# Shaping a minibinder against the ATP synthase delta subunit

The target was bacterial ATP synthase subunit delta: MAKLVSKVYGDALFEESIEKQSVDTLFHEVKALLAIWRENRELAELLDNPKIVKEEKIGIITNIFAGRVSDDLMGFLAVIVDKGRQKDIPAICTYFIDTVKEYKKIGVAHVASAVELKSEQKAMIEQRLLETTEYVEFEMEYSVDPSLIGGLVIRIGDRVVDSSIKTQINELHRSLSKLQLS

The starting design was a 72-residue minibinder: QAERIRNSRAFRRMERRVERLSYLRFGIPLGYYYSLYDYDRPMIIRIYFPEENTTITITYKNGEVTIKIEKQ

The predicted pose of the binder on its target:
């Protein structure tokens, strides 16, 4: 099951990042790696080609990434390819990123609104979330859902928002409605 | 270059971590891979690194891979 492979490889990289005190470096590098992989889907197809020997596949990723990522990440990528798990790279990266976010107390907030929010409104929402939660940083994801007629829906990560967070978010929602009217 | 990476301390350390964690886990995923890939299809893959102003072009044709690195 791809989830199990993601856990094994993601946990291996996270253990390394803790032991080497390189969490921030690897976090940044893995996010960049995931973006490259998603933007260049044919790279995964190439690496899955059985006509290309494993040593050449490692050579391909080395030419792309060596000197552009830490030695730890370069070695990790080579292990993935050596084990034939290159199809799992996006899931492995996502797992590691999520693990680091939890470790660093970075929340992910999905904010849906009836109309596109202005930058000032987005800043107020983020500030209120930082004030009312245990998270020290937020990744904010905004979307527009016209069916929400004058409302906001805020979801934070995979956690159910507790009652104190709901209350403070509801107060923010009311404050934002007053700003829109002014 | 592949042989150098396989012999690196980082590779060996990560390999050992993965194997240890895999040993603690029973049940290898049996993902069905349905491939729509035409493995003979030519490919050109371009990856741009803006901080280095470098483009890496990977060309696959007739079973051969060519890699070109261009710094602007």
């Amino acid at each position: 099951m791809a989830k199990l492979v993601s856990k094994v490889y993601g946990d291996a990289l996270f253990e390394e990042s803790i032991e080497k005190q390189s969490v921030d470096t690897l976090f940044h590098e893995v996010k960049a790696l995931l973006a490259i992989w998603r933007e260049n889907r044919e790279l995964a197809e190439l690496l899955d080609n059985p006509k290309i020997v494993k040593e050449e596949k490692i050579g391909i990723i080395t030419n792309i990434f060596a000197g552009r990522v830490s030695d730890d990440l370069m070695g990790f990528l080579a292990v993935i390819v050596d084990k034939g798990r290159q199809k799992d790279i996006p899931a492995i990266c996502t797992y590691f990123i999520d693990t680091v976010k939890e470790y660093k107390k970075i929340g992910v907030a999905h904010v849906a609104s009836a109309v596109e929010l202005k930058s000032e409104q987005k800043a107020m929402i983020e500030q209120r979330l930082l004030e009312t939660t245990e998270y020290v940083e937020f990744e904010m994801e905004y979307s527009v859902d016209p069916s929400l007629i004058g409302g906001l829906v805020i979801r934070i990560g995979d956690r159910v928002v507790d009652s104190s967070i709901k209350t403070q978010i509801n107060e923010l929602h009311r404050s934002l409605s007053k700003l829109q009217l002014s | 270059q592949a042989e150098r990476i396989r012999n690196s301390r980082a590779f060996r350390r990560m390999e050992r971590r993965v194997e240890r964690l895999s040993y603690l886990r029973f049940g290898i995923p049996l993902g069905y891979y349905y491939s729509l890939y035409d493995y003979d299809r030519p490919m050109i893959i371009r990856i741009y690194f803006p901080e280095e102003n470098t483009t890496i072009t990977i060309t696959y044709k007739n079973g051969e891979v060519t890699i070109k690195i261009e710094k602007q």

The site had two main patches. The binder's helices covered target A12, L13, F76 and V79, bordered by charged E15, E16, D82 and K83. Its strands lay against target L46, I60 and I64. All the structures and outcomes here came from computational predictions of the interface, not from measurement.

## R6→Y

In the first trial, R6→Y ranked about level with the start. This first-helix arginine had formed salt bridges with target E55 and D82. Tyrosine still touched target I58, and its packing and hydrogen bond with D82 may have offset the lost charge. The starting design remained the current lead.

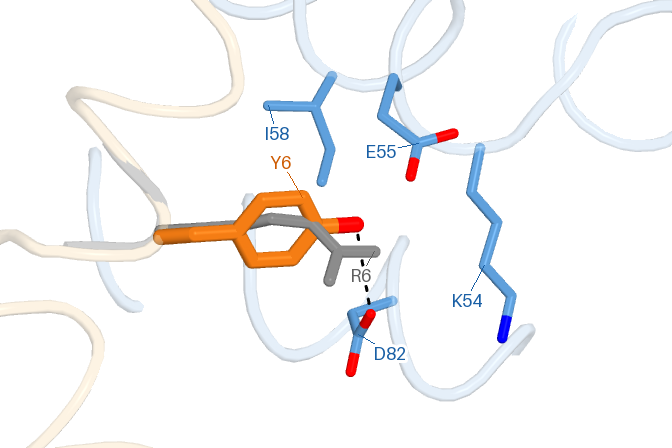
R6→Y beside target E55, I58 and D82, with the old side chain gray, the new one orange and target residues blue. Each close-up shows one of several predicted models, with close polar atoms joined by dashes; the description keeps to bonds found in a majority of the models.

## I5→M + F11→Y + S22→A + Y39→F

I5→M + F11→Y + S22→A + Y39→F ranked better and became the current lead. Methionine traded target T62 for I58, M74 and A78. In the second helix, tyrosine preserved the ring's packing and added a hydrogen bond to target D82, while position 22 still only grazed target V8. Loop position 39 lost target N49 and P50. The helix contacts plausibly outweighed that loss, though no substitution was tested alone.

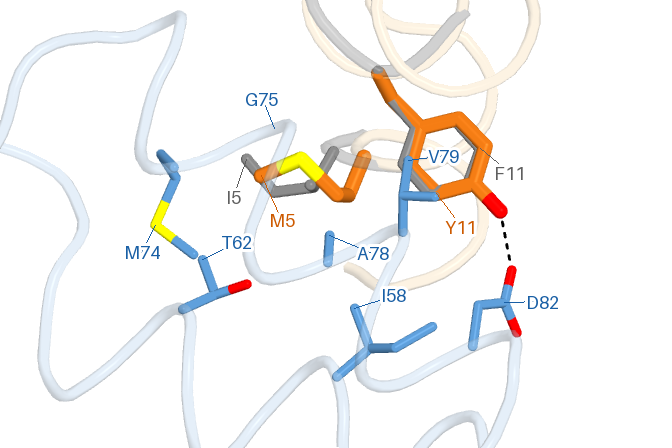
F11→Y and I5→M with target I58, M74, A78, V79 and D82.

## A22→F + E52→D

Predicted binding improved with A22→F + E52→D, and both were carried forward. Phenylalanine settled against target V8, which binder F26 and L30 released. The shorter loop aspartate retained the salt bridge to target R68 but not the packing. New hydrophobic contact at position 22 was one possible explanation.

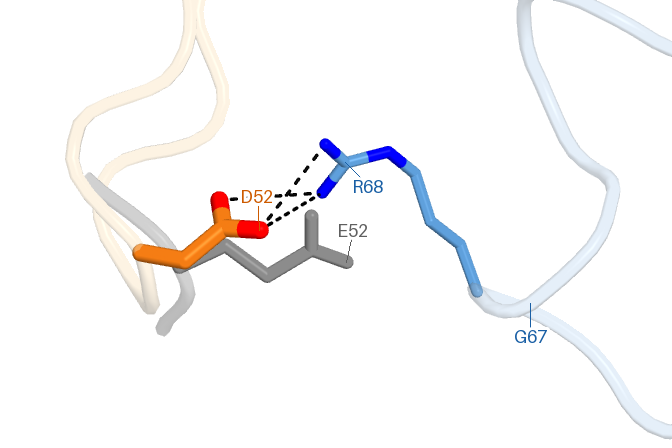
E52→D beside target G67 and R68.

## F26→I + I56→V

F26→I + I56→V ranked far worse than the current lead, and the binder could not be placed reliably. Its second-helix F26 had covered target L4 and V5, and its second-strand I56 had touched target I64. Smaller side chains may have underfilled those patches.

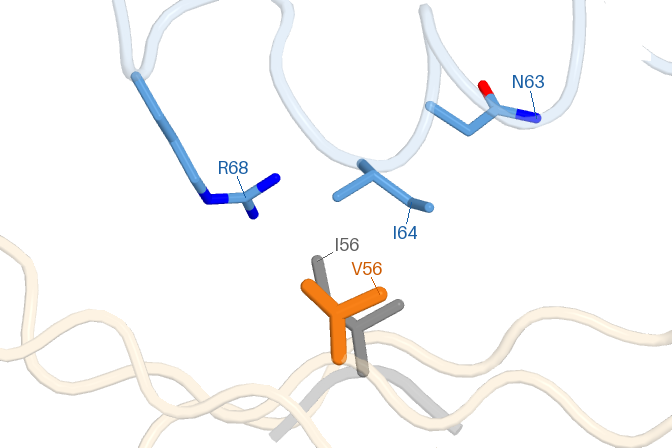
I56→V near target N63, I64 and R68.

## R20→M + L30→K + Y32→F + D38→L

With R20→M + L30→K + Y32→F + D38→L, the design was predicted to bind far worse. None of the new residues held a consistent contact. Methionine could not maintain the helix's salt bridge to target E15, and the loop positions lost their packing against target P50, K51, D82 and K83. The new lysine may also have been repelled by target K83.

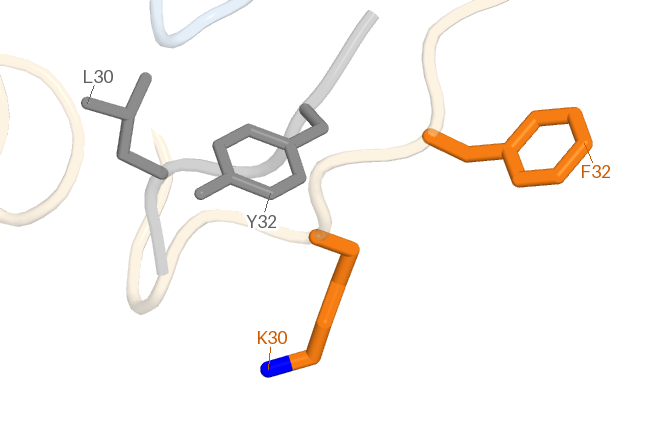
Y32→F and L30→K, with the old binder laid onto the new pose and no target residues drawn.

## Q1→H + S35→N + R46→Q + I47→N

Next, Q1→H + S35→N + R46→Q + I47→N ranked far worse, leaving the binding geometry uncertain. Binder Q1 had touched target T62, while binder S35 and R46 had made only glancing contact. First-strand I47 had nestled against target I36, N40 and I64, so a polar asparagine in that largely greasy spot was a likely suspect.

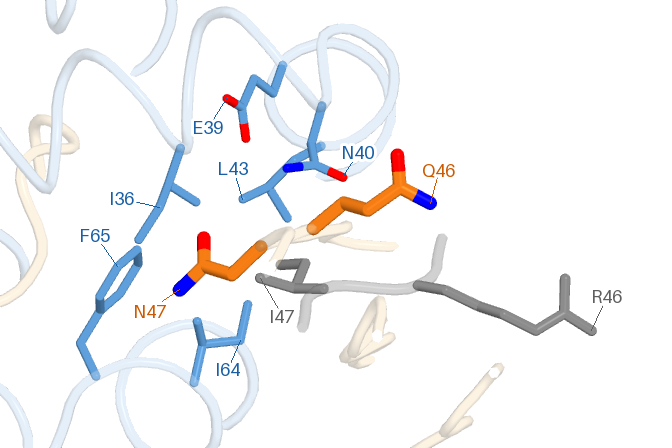
I47→N and R46→Q, laid onto the earlier pose, near target I36, N40 and I64.

## V18→W + R25→E + G31→W + I47→W

V18→W + R25→E + G31→W + I47→W also ranked far worse, with no dependable placement. Binder V18 and R25 had rested on target Y9 and V8, respectively, and loop G31 had brushed target K83. Bulky tryptophans may have crowded the helix interface or the strand's seat on target I64.

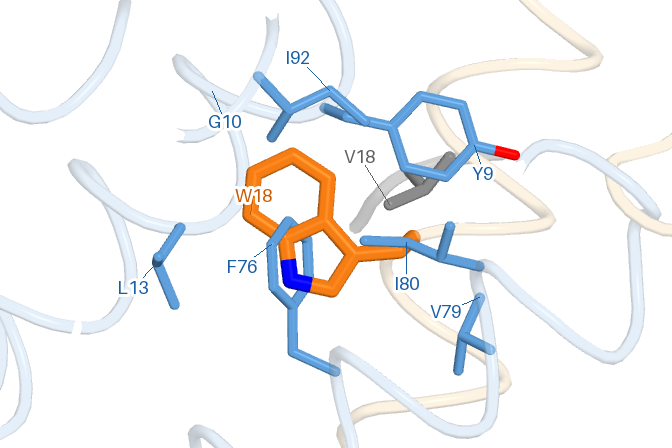
V18→W, laid onto the earlier pose, among target Y9, L13, F76 and V79.

## A2→N + R17→N

For A2→N + R17→N, predicted binding was far worse, and no convincing complex emerged. First-helix A2 had sat against target E55 and I58. Second-helix R17 had bridged target E15, E16 and E19, an acidic cluster that a short, neutral asparagine probably could not satisfy.

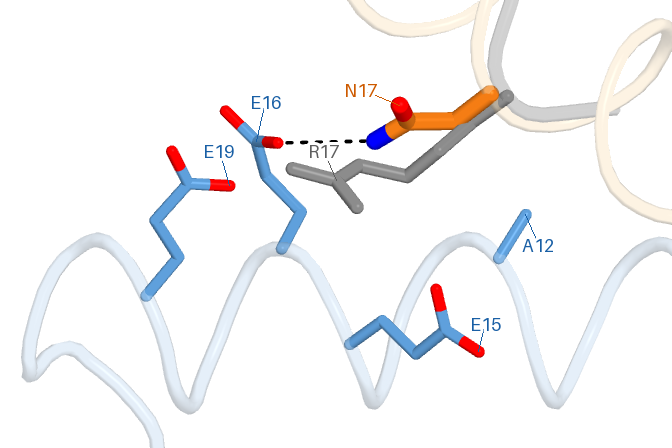
R17→N with target A12, E15, E16 and E19.

## M14→W + R17→S

M14→W + R17→S ranked far worse, again without a trustworthy pose. Serine removed the same positive charge. Binder M14 had fitted among target A12, L13, E16 and F76, where a rigid tryptophan may have been too large. Either substitution could have been responsible.

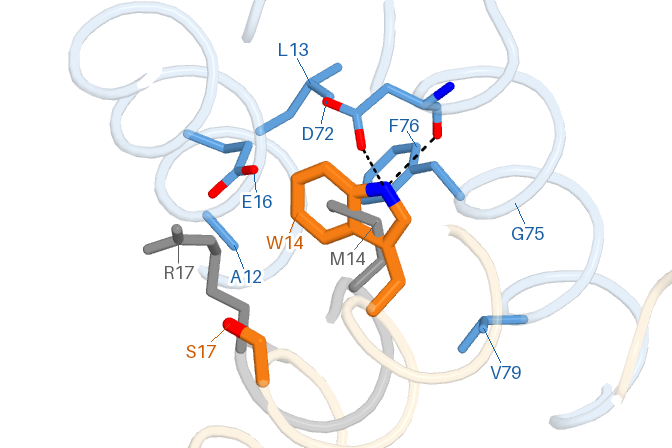
M14→W and R17→S near target A12, L13, E16 and F76.

## M14→L + R25→Y

The pair M14→L + R25→Y was predicted to bind far worse. Leucine stayed in the pocket, exchanging target A12 for D72. Tyrosine kept target V8, reached K7 and hydrogen-bonded to D11. These contacts did not explain so large a drop.

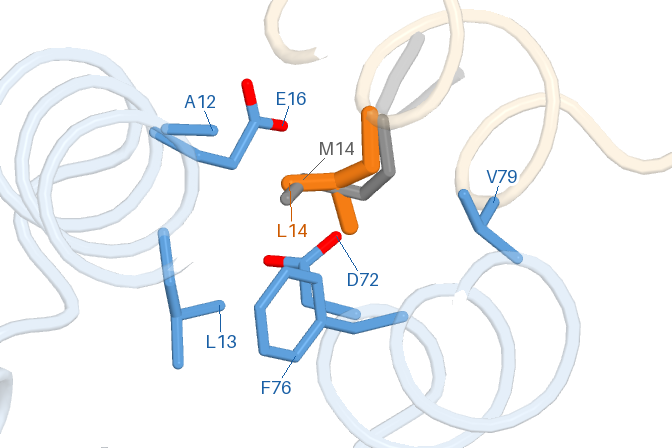
M14→L among target A12, L13, E16, D72 and F76.

## Y32→E

On its own, Y32→E ranked far better and became the current lead. The loop tyrosine had leaned on target D82 and K83. Glutamate stayed against K83 and formed a salt bridge with target K54, suggesting that an acid suited this lysine-flanked spot better than a ring. Elsewhere, binder D40 gained a hydrogen bond to target N49.

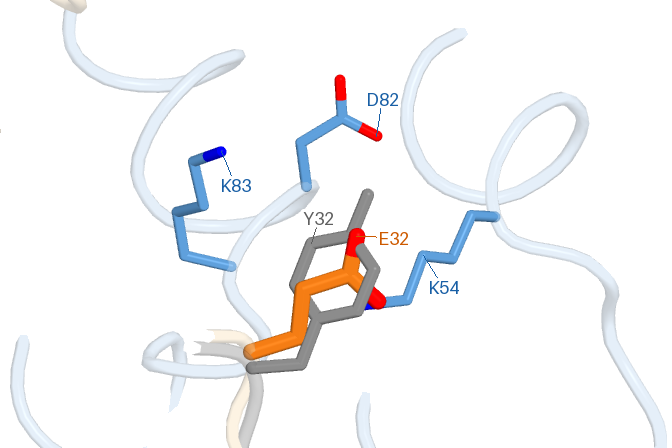
Y32→E with target K54, D82 and K83.

## F22→E

F22→E ranked far worse than that new lead. Glutamate hydrogen-bonded to target Y9 but gave up the ring's packing against target V8. The polar contact was apparently a poor exchange for covering a hydrophobic side chain.

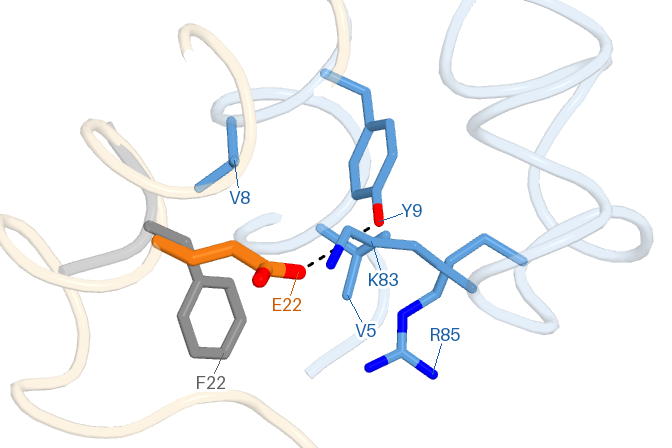
F22→E near target V5, V8, Y9 and K83.

## R13→E + F26→V

Predicted binding was far worse after R13→E + F26→V. Reversing the charge on the second helix gained a salt bridge to target K20, but sacrificed those to E16 and E19 and put an acid beside E16. Valine reached target L4 but no longer V5. Both repulsion and thinner packing may have contributed.

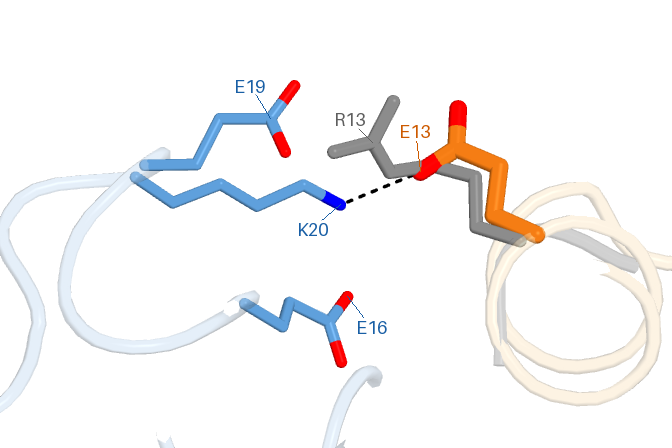
R13→E beside target E16, E19 and K20.

## Y11→F + I28→G

Y11→F + I28→G ranked far worse. Phenylalanine still lay against target A78, V79 and D82 but lacked the hydroxyl that had bonded to D82. Binder position 28 had no stable contact before or after, yet glycine could have loosened the loop, so the hydroxyl's share remained unclear.

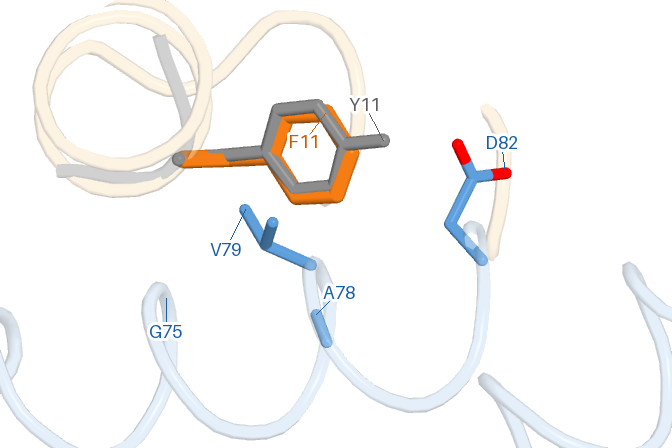
Y11→F with target G75, A78, V79 and D82.

## E15→Q + L30→F + D38→L + M43→Y

The combination E15→Q + L30→F + D38→L + M43→Y was predicted to bind far worse. Glutamine lost the salt bridge to target K83, and loop position 38 left target P50. Phenylalanine added target Y9, while the first-strand tyrosine added target E42 and a hydrogen bond to E45. The losses seemingly outweighed these gains.

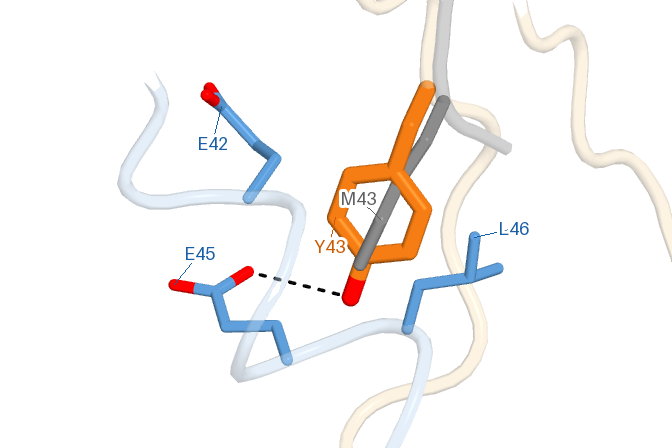
M43→Y beside target E42, E45 and L46.

## R6→Y + F22→S + R25→Y + E32→Y

R6→Y + F22→S + R25→Y + E32→Y ranked worse than the current lead. Tyrosines 6 and 25 hydrogen-bonded to target D82 and D11, respectively, although position 6 lost its salt bridges. Serine scarcely reached target V8, and position 32 lost its bridge to target K54. Earlier single substitutions pointed to those last changes as the likelier costs.

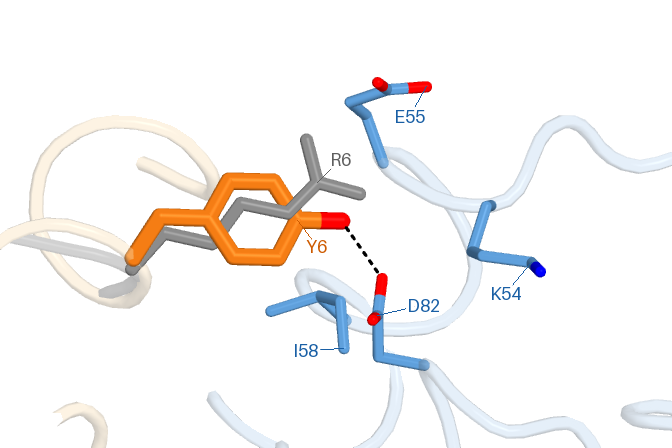
R6→Y near target K54, E55, I58 and D82.

## The final design and what the target wanted

The best design came from the Y32→E trial: QAERMRNSRAYRRMERRVERLFYLRFGIPLGEYYSLYDFDRPMIIRIYFPEDNTTITITYKNGEVTIKIEKQ

It carried I5→M + F11→Y + S22→F + Y32→E + Y39→F + E52→D, ranked far better than the start, and had a confidently predicted interface.

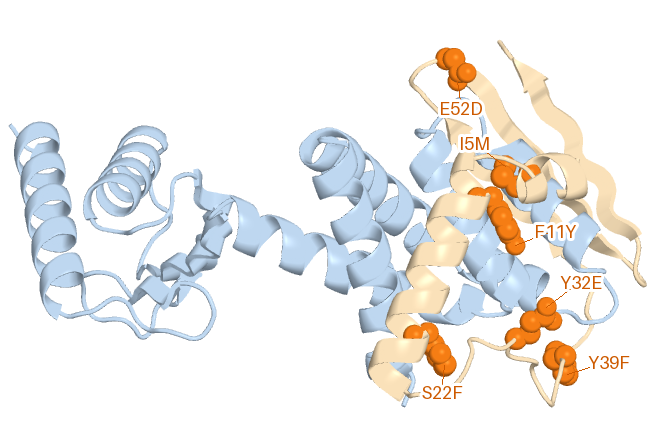
The final complex, with the target pale blue, the binder pale orange and side chains that differ from the start as orange spheres.

So what did the predictions favor? The clearest evidence supported an acid at binder position 32, facing target K54, and a hydrophobic ring at 22, covering target V8.

Combined substitutions gave more tentative support to binder M5, M14 and F26 for hydrophobic packing, and Y11 for hydrogen bonding to target D82. They also favored matched charges, with binder R13, R17 and R20 facing the target's glutamates and binder E15 facing target K83. On the strands, isoleucines at 47 and 56 suited the patch around target I64.

The predictions disfavored designs that stripped away those charges, shrank the hydrophobic contacts or made them polar, or put tryptophan into already packed positions.